Nanobody changes on the helical face of an Acinetobacter repeat protein

The target is a tetratricopeptide repeat protein from Acinetobacter, possibly one domain of it, and the binder is a nanobody. The site is a chemical patchwork on a helical surface. K37, R80, K83, K84 and R87 bring positive charge, E73 and D76 bring negative charge, and F40, V44, A77, A86 and L90 offer apolar surface between them. A binder has to pair with the charges while still covering the greasy parts, because a buried charge without a partner is costly. All structures and outcomes here come from computation; nothing has been measured in an assay, and real binding is unknown.

Target sequence: ITLVQLDQSEKAVQVYDELISQFKDSKIEEIQGILAKAYFNNGVALGDLDQSEKAVQVYAEFISQFKDSKNEEIQDAITRATKKIARNKL

Starting nanobody sequence: QVQLVQSGGGLVQAGGSLRLSCAASVRISSFADIGWYRQAPGKQRELVADISRDGIKLYADSGKGRFTISRDNAKNTVYLQMNRLKPEDTAVYYCHADPDPYTFGLAWGQGTQVTVSS

Predicted complex (target, then binder):
Amino acid sequence: ITLVQLDQSEKAVQVYDELISQFKDSKIEEIQGILAKAYFNNGVALGDLDQSEKAVQVYAEFISQFKDSKNEEIQDAITRATKKIARNKL
Amino acid sequence: QVQLVQSGGGLVQAGGSLRLSCAASVRISSFADIGWYRQAPGKQRELVADISRDGIKLYADSGKGRFTISRDNAKNTVYLQMNRLKPEDTAVYYCHADPDPYTFGLAWGQGTQVTVSS
Repeated sequence: ITLVQLDQSEKAVQVYDELISQFKDSKIEEIQGILAKAYFNNGVALGDLDQSEKAVQVYAEFISQFKDSKNEEIQDAITRATKKIARNKL
Repeated sequence: QVQLVQSGGGLVQAGGSLRLSCAASVRISSFADIGWYRQAPGKQRELVADISRDGIKLYADSGKGRFTISRDNAKNTVYLQMNRLKPEDTAVYYCHADPDPYTFGLAWGQGTQVTVSS
């Protein structure tokens, strides 16, 4: 991973943290979709920064908040997040 | 759009073997991981086996020691070798790929029935 990629990952985490903070209590469906993407991509960016414990925490929060979603793409993202948590234990 | 095309299922007696295949429409090295889930009637879909881009394999306890995941990057195909099959392995098996991290999208195969008779 390059210094440019690390800088971009750090900036991405800042953006996703802000989006999560701003929208975490919204129940509007379209905003829920944006929030789900922010959670998942935050976990990915944290993993790129080798912040595995924080990434696992973000993935766990994502799963907990969205476990009952009827959106197929969110449920697939939950499947992906669950696997990322499992892989961090290997 | 990623397409995953499955083959290799069917009916087999207990103790038998099957090999499932999943061919991807893109290079499978572009996925963070690719693998297999299964769902029996009335049950939740569960992980069976998965292989990461770096080749690290993950197996569910239900098939550990009996199932082997492998990939052939030249053929854009992932395989699940299932040995010593049990009636409890009866399910629809689905191939699943995790695309690059900034995409949301469904990357599931069409499913293939595996039936293990006693």

Residues are numbered sequentially along each chain. In the starting design, the first template, D33 in CDR1 and D50 in CDR2 form salt bridges with target K83, and D50 also reaches R87. L58 covers A86, R87 and L90. In CDR3, D98 pairs with R80, while F104 lies across K37, F40, E73 and A77.

1. The first mutant carries D98Y and Y102I, both in CDR3. In the template, D98 packs against target R80 and forms a salt bridge with it, and Y102 rests on N41. The mutant comes out far behind in the prediction, so the template stays. The model finds no reliable placement for it, leaving no new contacts to read. One likely factor is that Y98 has no negative charge to offer R80, though the two changes are not separated.

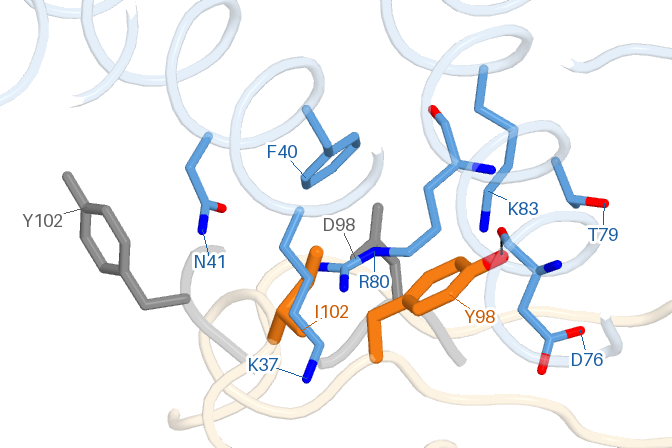
Close-up of D98Y and Y102I near target K37, F40, N41, D76, T79, R80 and K83, with the old side chains gray, the new ones orange and the target blue. The close-ups each come from a single predicted structure, whose polar contacts are dashed; the description keeps to bonds found in a majority of the models.

2. The next mutant combines P99V and Y102F. P99 only grazes target R80, and Y102 packs on N41. The mutant scores below the template, which is kept. Neither V99 nor F102 holds a lasting contact with the target. Y102F removes only a hydroxyl, and the contacts do not show which change loosens the loop.

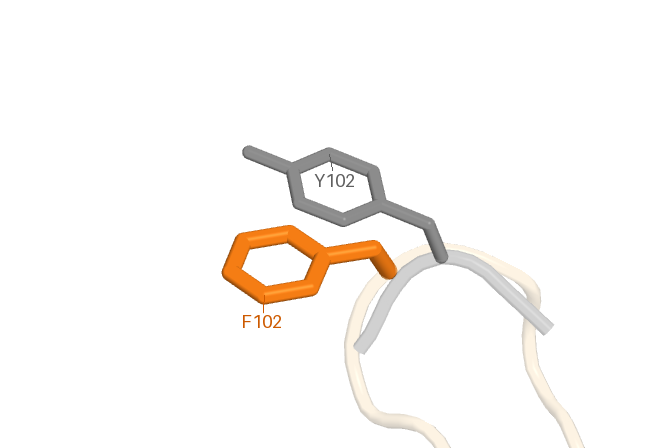
Close-up of Y102F, with the old binder laid onto the new pose; no target residue is close enough to be drawn.

3. Here D33E lengthens an acid in CDR1 and Y102W enlarges an aromatic ring in CDR3. D33 packs on target K83 and pairs with its charge; Y102 sits on N41. The two designs are practically level in the prediction, and the template is unchanged. E33 now forms salt bridges with K83, K84 and R87, and W102 spreads over A36, K37, F40, N41, A77 and R80. Why so much added contact brings no predicted gain is not clear from the structure.

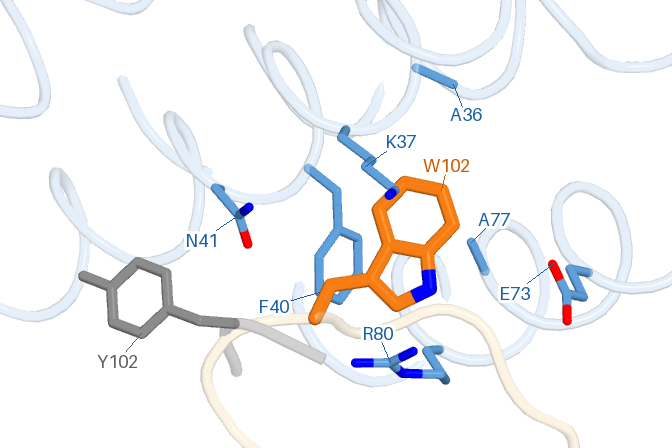
Close-up of Y102W with target A36, K37, F40, N41, E73, A77 and R80.

4. This mutant has three changes: K57L in CDR2, and P101A and F104N in CDR3. K57 grazes target L90, P101 brushes F40, N41, V44 and R80, and F104 packs on K37, F40, E73 and A77. The mutant comes out ahead in the prediction and becomes the template, carrying L57, A101 and N104. N104 now only skims E73, but Y102 moves onto K37 and F40, the backbone of A101 hydrogen-bonds to R80, and D100 forms a salt bridge with K84. Y102 may be taking over the apolar surface that F104 leaves; the share of each change is unknown.

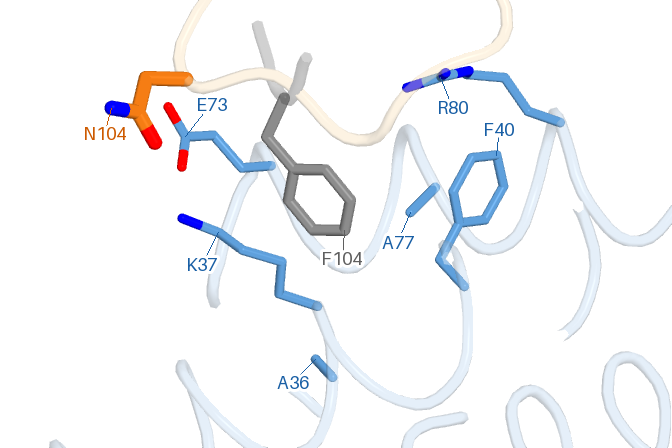
Close-up of F104N with target A36, K37, F40, E73, A77 and R80.

5. Y102D and G105S come next. In the new template Y102 packs on target K37, F40 and A77, and its backbone hydrogen-bonds to N41; G105 touches nothing. Predicted affinity is lower, and the template stays. D102 and S105 both lack steady contacts, and the D100 salt bridge with K84 and the A101 hydrogen bond to R80 disappear. A small charged side chain is probably a poor cover for F40 and A77.

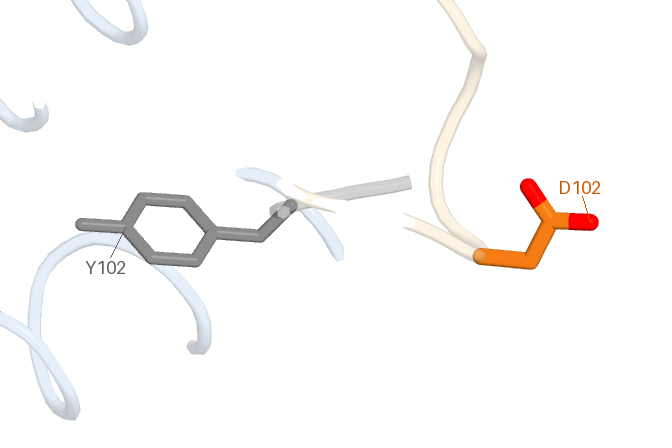
Close-up of Y102D, with the old binder laid onto the new pose; no target residue is close enough to be drawn.

6. Two aromatic changes are paired, L57W and N104Y. L57 lightly touches target L90, and N104 lightly touches E73. The mutant scores below the template and is set aside. W57 still makes only slight contact with L90, whereas Y104 packs on K37 and E73. The extra contact at 104 does not explain the lower result.

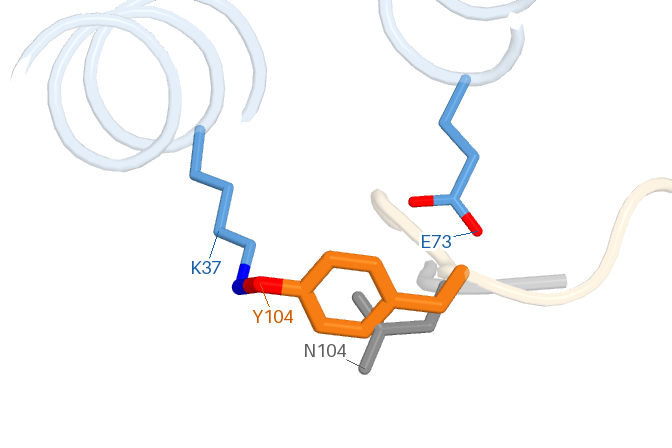
Close-up of N104Y with target K37 and E73.

7. D33S and D98E alter two acids. D33 packs on target K83 and forms a salt bridge with it; D98 pairs with R80 and K84. The mutant comes out behind in the prediction, leaving the template in place. S33 keeps a hydrogen bond to K83, and E98 holds R80 but exchanges K84 for K83. H96 loses its hydrogen bond to D76, and D100 loses its links to R80 and K84. Serine cannot replace the charge of D33, which may be part of the cost.

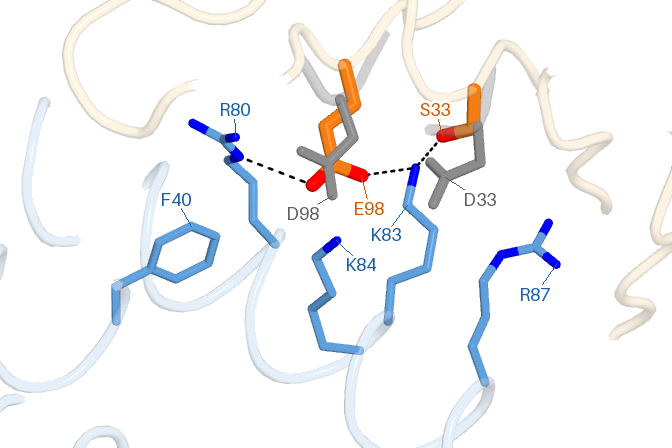
Close-up of D33S and D98E with target F40, R80, K83, K84 and R87.

8. I51Q in CDR2 is joined by N104H in CDR3. I51 sits at the margin of target R87, and N104 at the margin of E73. Predicted affinity is lower, so the template holds. Q51 stays at the edge of R87, while H104 touches nothing steadily. H96 exchanges its hydrogen bond to D76 for one to K83, L106 gains packing on R80, and the D100 backbone bond to R80 is lost. These mixed shifts do not single out a cause.

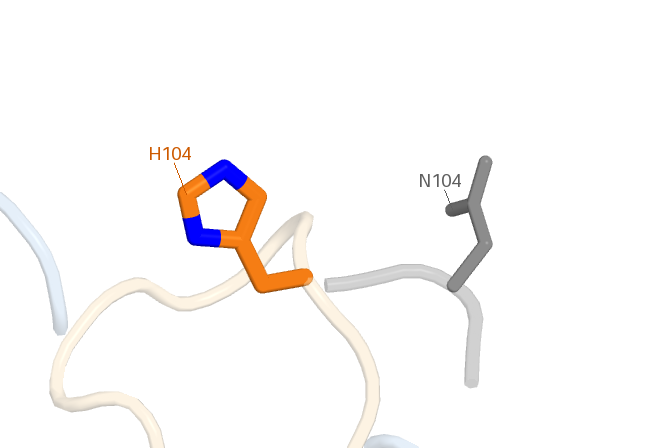
Close-up of N104H, with the old binder laid onto the new pose; no target residue is close enough to be drawn.

9. This mutant carries D50W and Y102L. D50 packs on target K83 and forms salt bridges with K83 and R87; Y102 covers K37, F40 and A77, with a backbone hydrogen bond to N41. The mutant scores far below the template, which is retained. No dependable pose emerges. Tryptophan at 50 has no charge to pair with K83 and R87, a plausible contributor, though Y102L changes at the same time.

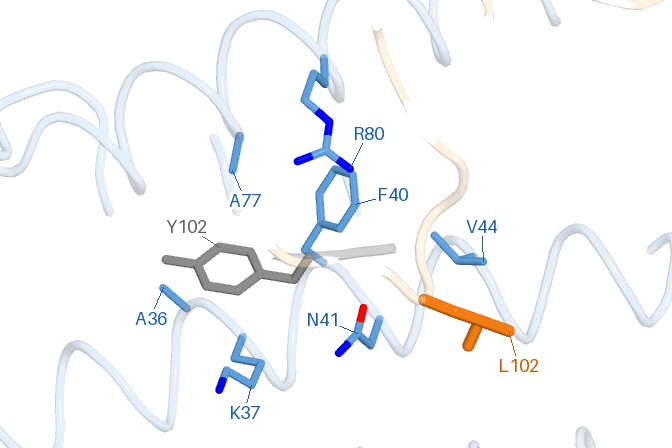
Close-up of Y102L, with the variant laid onto the earlier design's pose, near target A36, K37, F40, N41, V44, A77 and R80.

10. S52T and N104M are tested together. S52 has marginal contact with target R87, as N104 does with E73. The mutant comes out behind in the prediction, and the template stays. T52 remains marginal, and M104 finds no steady partner. D33 no longer packs on K83, and D100 loses its backbone hydrogen bond to R80. Methionine is apolar and the nearby E73 is charged, so a mismatch there is possible.

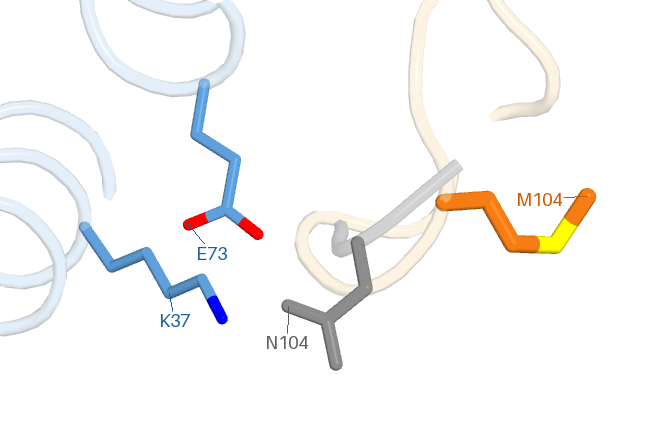
Close-up of N104M with target K37 and E73.

11. Three changes are made: L58W, Y102D and N104Y. L58 packs on target K83, R87 and L90; Y102 covers K37, F40 and A77 and hydrogen-bonds to N41 through its backbone; N104 skims E73. Predicted affinity is far lower, and the template is kept. The model gives no trustworthy arrangement. Losing the aromatic ring at 102 is one likely contributor, but the bulkier W58 could also matter.

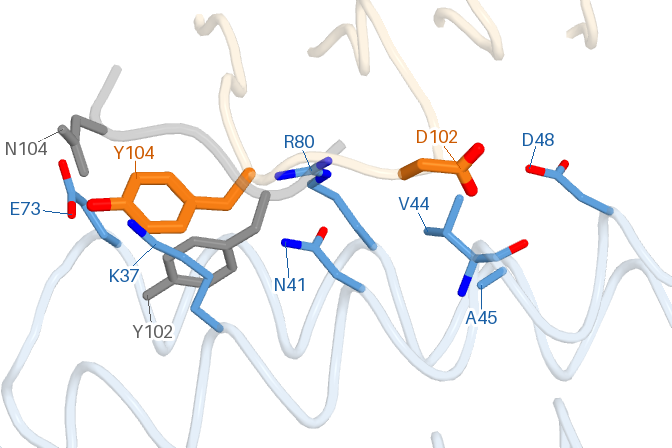
Close-up of Y102D and N104Y, with the variant laid onto the earlier design's pose, near target K37, N41, V44, A45, D48, E73 and R80.

12. D98E and D100G both fall in CDR3. D98 forms salt bridges with target R80 and K84; D100 forms another with K84 and a backbone hydrogen bond to R80. The mutant comes out ahead in the prediction, and E98 and G100 join the template. E98 keeps both salt bridges, and the G100 backbone hydrogen-bonds to R80 and K84. L47 now packs on K83 and the D50 backbone bonds to R87, while D33 loses its packing on K83 and H96 its bond to D76. Losing the charge at 100 may be tolerable because E98 still pairs with K84.

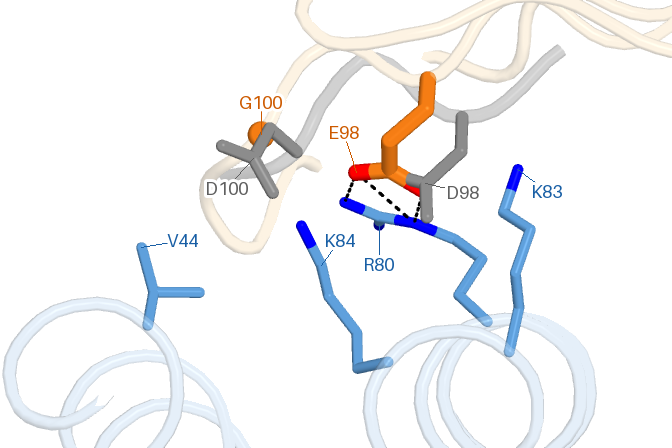
Close-up of D98E and D100G with target V44, R80, K83 and K84.

13. I56S, A101P and N104T are combined. The backbone of I56 hydrogen-bonds to target R87, that of A101 bonds to R80, and N104 skims E73. The mutant scores far below the template, which stays. Both backbone bonds survive, and T104 lightly touches K37 and E73. Y102 gains contacts with V44 and D48, E98 swaps K84 for K83, and the packing of L47 on K83 and H96 on R80 is lost. These contacts do not account for so large a drop.

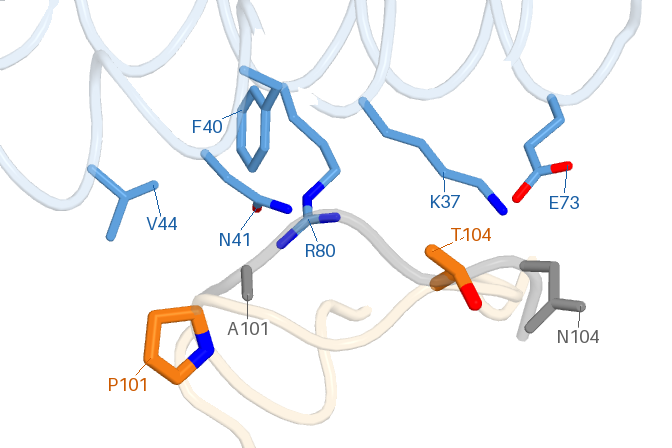
Close-up of A101P and N104T with target K37, F40, N41, V44, E73 and R80.

14. D50G is paired with P99I. D50 forms salt bridges with target K83 and R87 plus a backbone hydrogen bond to R87, and P99 packs on R80. The mutant comes out far behind in the prediction, and the template remains. No reliable pose is available for comparison. Glycine removes the side chain that pairs with K83 and R87, a likely contributor, but P99I is not tested apart from it.

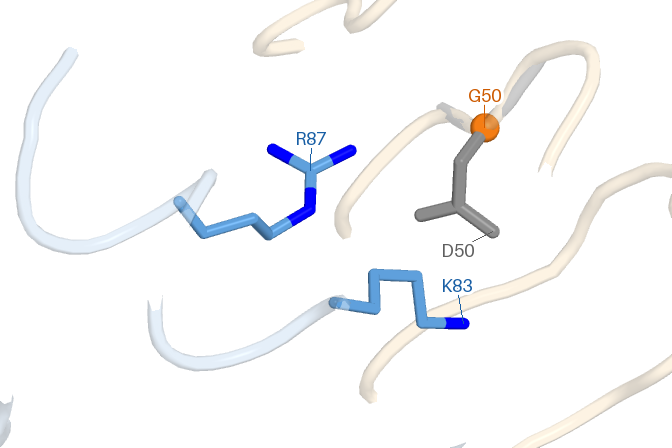
Close-up of D50G, with the variant laid onto the earlier design's pose, near target K83 and R87.

15. T103S and L106I are both conservative changes in CDR3. T103 makes slight contact with target R80, and L106 packs on D76. Predicted affinity is higher, and S103 and I106 enter the template. S103 forms a hydrogen bond to E73, I106 keeps its place on D76, and E98 loses its packing on R80. The new polar link to E73 may help, though the changes arrive together.

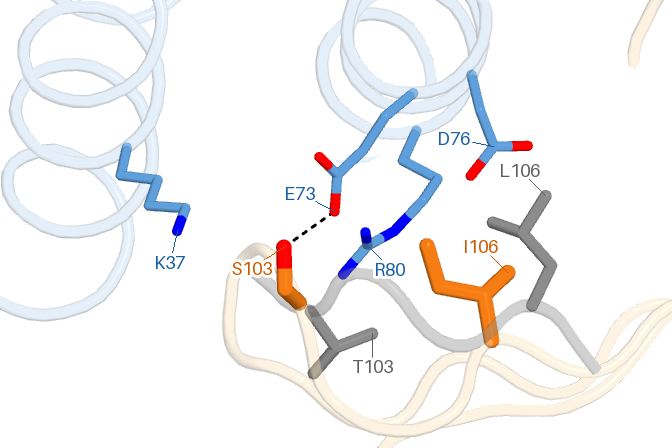
Close-up of T103S and L106I with target K37, E73, D76 and R80.

16. G100A and Y102H follow. The G100 backbone hydrogen-bonds to target K84. Y102 packs on A36, K37, F40, E73 and A77, and its backbone bonds to N41 and R80. The mutant scores far below the template, which is unchanged. The nanobody shifts on the target: H102 is merely near D48, A100 has no steady contact, and the bonds from A101 to R80 and W108 to D76 are gone. Histidine's smaller, more polar ring is probably a weaker cover for the apolar surface.

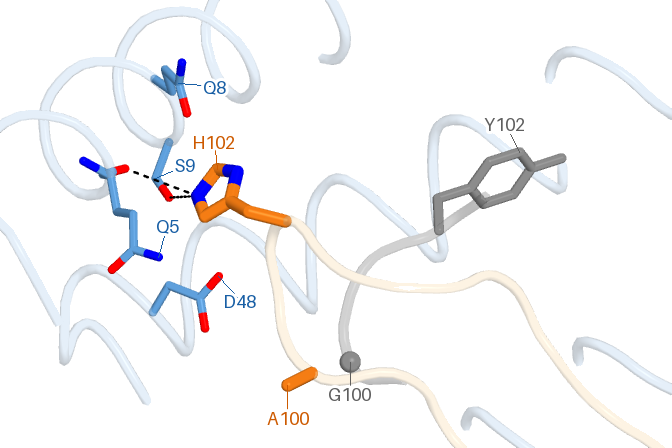
Close-up of G100A and Y102H, with the old binder laid onto the new pose, near target Q5, Q8, S9 and D48.

17. D33G, I51A and L58V all reduce side chains. D33 forms a salt bridge with target K83, I51 lightly touches R87, and L58 packs on A86, R87 and L90. The mutant comes out far behind in the prediction, and the template stays. No confident placement results. Loss of the negative charge facing K83 is one probable cost; trimming the two apolar residues may add to it.

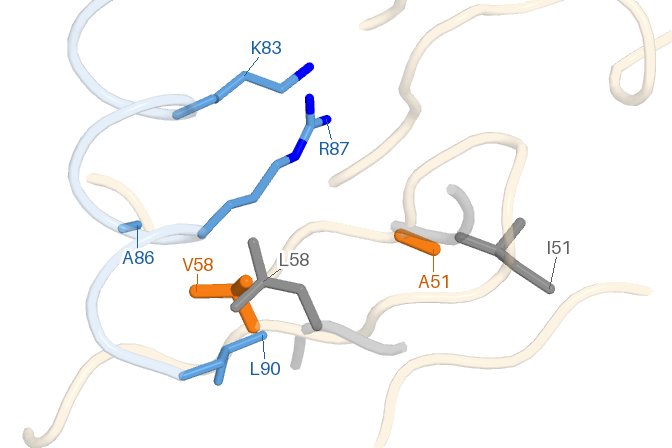
Close-up of I51A and L58V with target K83, A86, R87 and L90.

18. D50N, L57I and I106A form the next mutant. D50 pairs with target K83 and R87 and has a backbone hydrogen bond to R87; L57 skims R87 and L90; I106 packs on D76. Predicted affinity is far lower, and the template is retained. The model again offers no reliable pose. Asparagine is close to aspartate in size but neutral, so the missing charge is a reasonable suspect, with the other two changes unresolved.

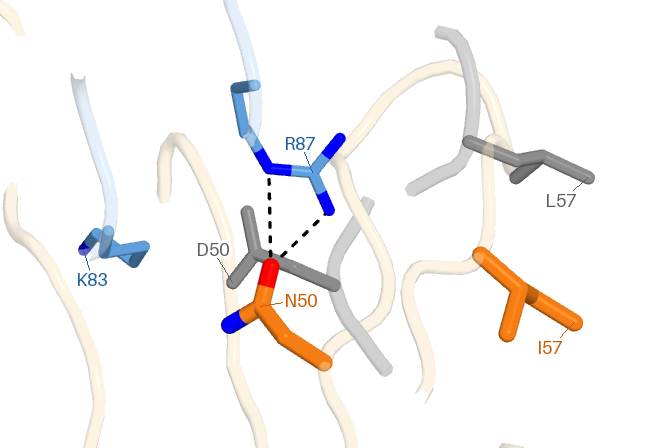
Close-up of D50N and L57I with target K83 and R87.

The overall best design is therefore the template from mutant 15, with K57L, D98E, D100G, P101A, T103S, F104N and L106I relative to the start. It comes out far ahead of the starting design in the prediction.

Final nanobody sequence: QVQLVQSGGGLVQAGGSLRLSCAASVRISSFADIGWYRQAPGKQRELVADISRDGILLYADSGKGRFTISRDNAKNTVYLQMNRLKPEDTAVYYCHAEPGAYSNGIAWGQGTQVTVSS

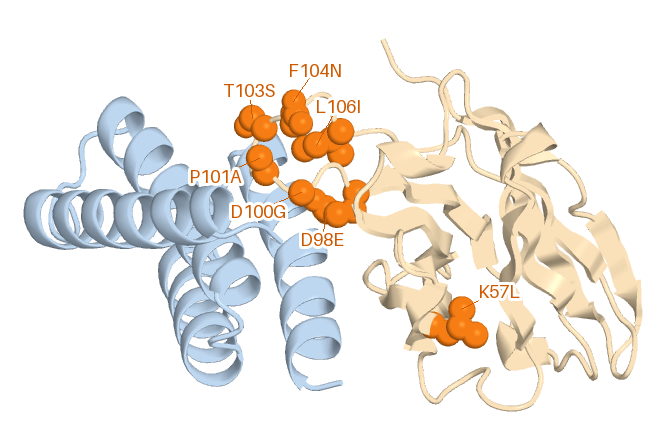
The whole final complex, with the target pale blue, the binder pale orange and the side chains that differ from the start shown as orange spheres.

What this target wants, according to the predictions, is acids facing its basic cluster and an aromatic residue on its apolar patch. At position 50 they favor aspartate, which pairs with target K83 and R87: tryptophan, glycine and asparagine all appear in mutants that fall far behind, though never alone. Position 33 also favors an acid for K83. Glutamate is level alongside Y102W, while serine and glycine sit in weaker mutants. At 98, an acid suits R80 and K84; glutamate is in the final design, but its own effect is not isolated.

Position 102 favors a large aromatic side chain over K37, F40 and A77. Tyrosine is retained and tryptophan is level in its pairing, while aspartate, leucine, isoleucine and histidine all occur in losing mutants. Phenylalanine does too, beside P99V, so aromaticity alone may not be enough. Leucine at 58 covers A86, R87 and L90, and the mutants with valine or tryptophan there fall far behind.

Smaller residues have a place as well. The final loop uses G100 and A101 for backbone hydrogen bonds to K84 and R80, and S103 to reach E73. Asparagine at 104 belongs to a favored combination, and the later mutants with tyrosine, histidine, methionine or threonine there all score lower, for reasons the contacts leave open. The predictions advise against removing the acids at 33 and 50, shrinking or charging residue 102, or counting added contacts as proof of a better binder.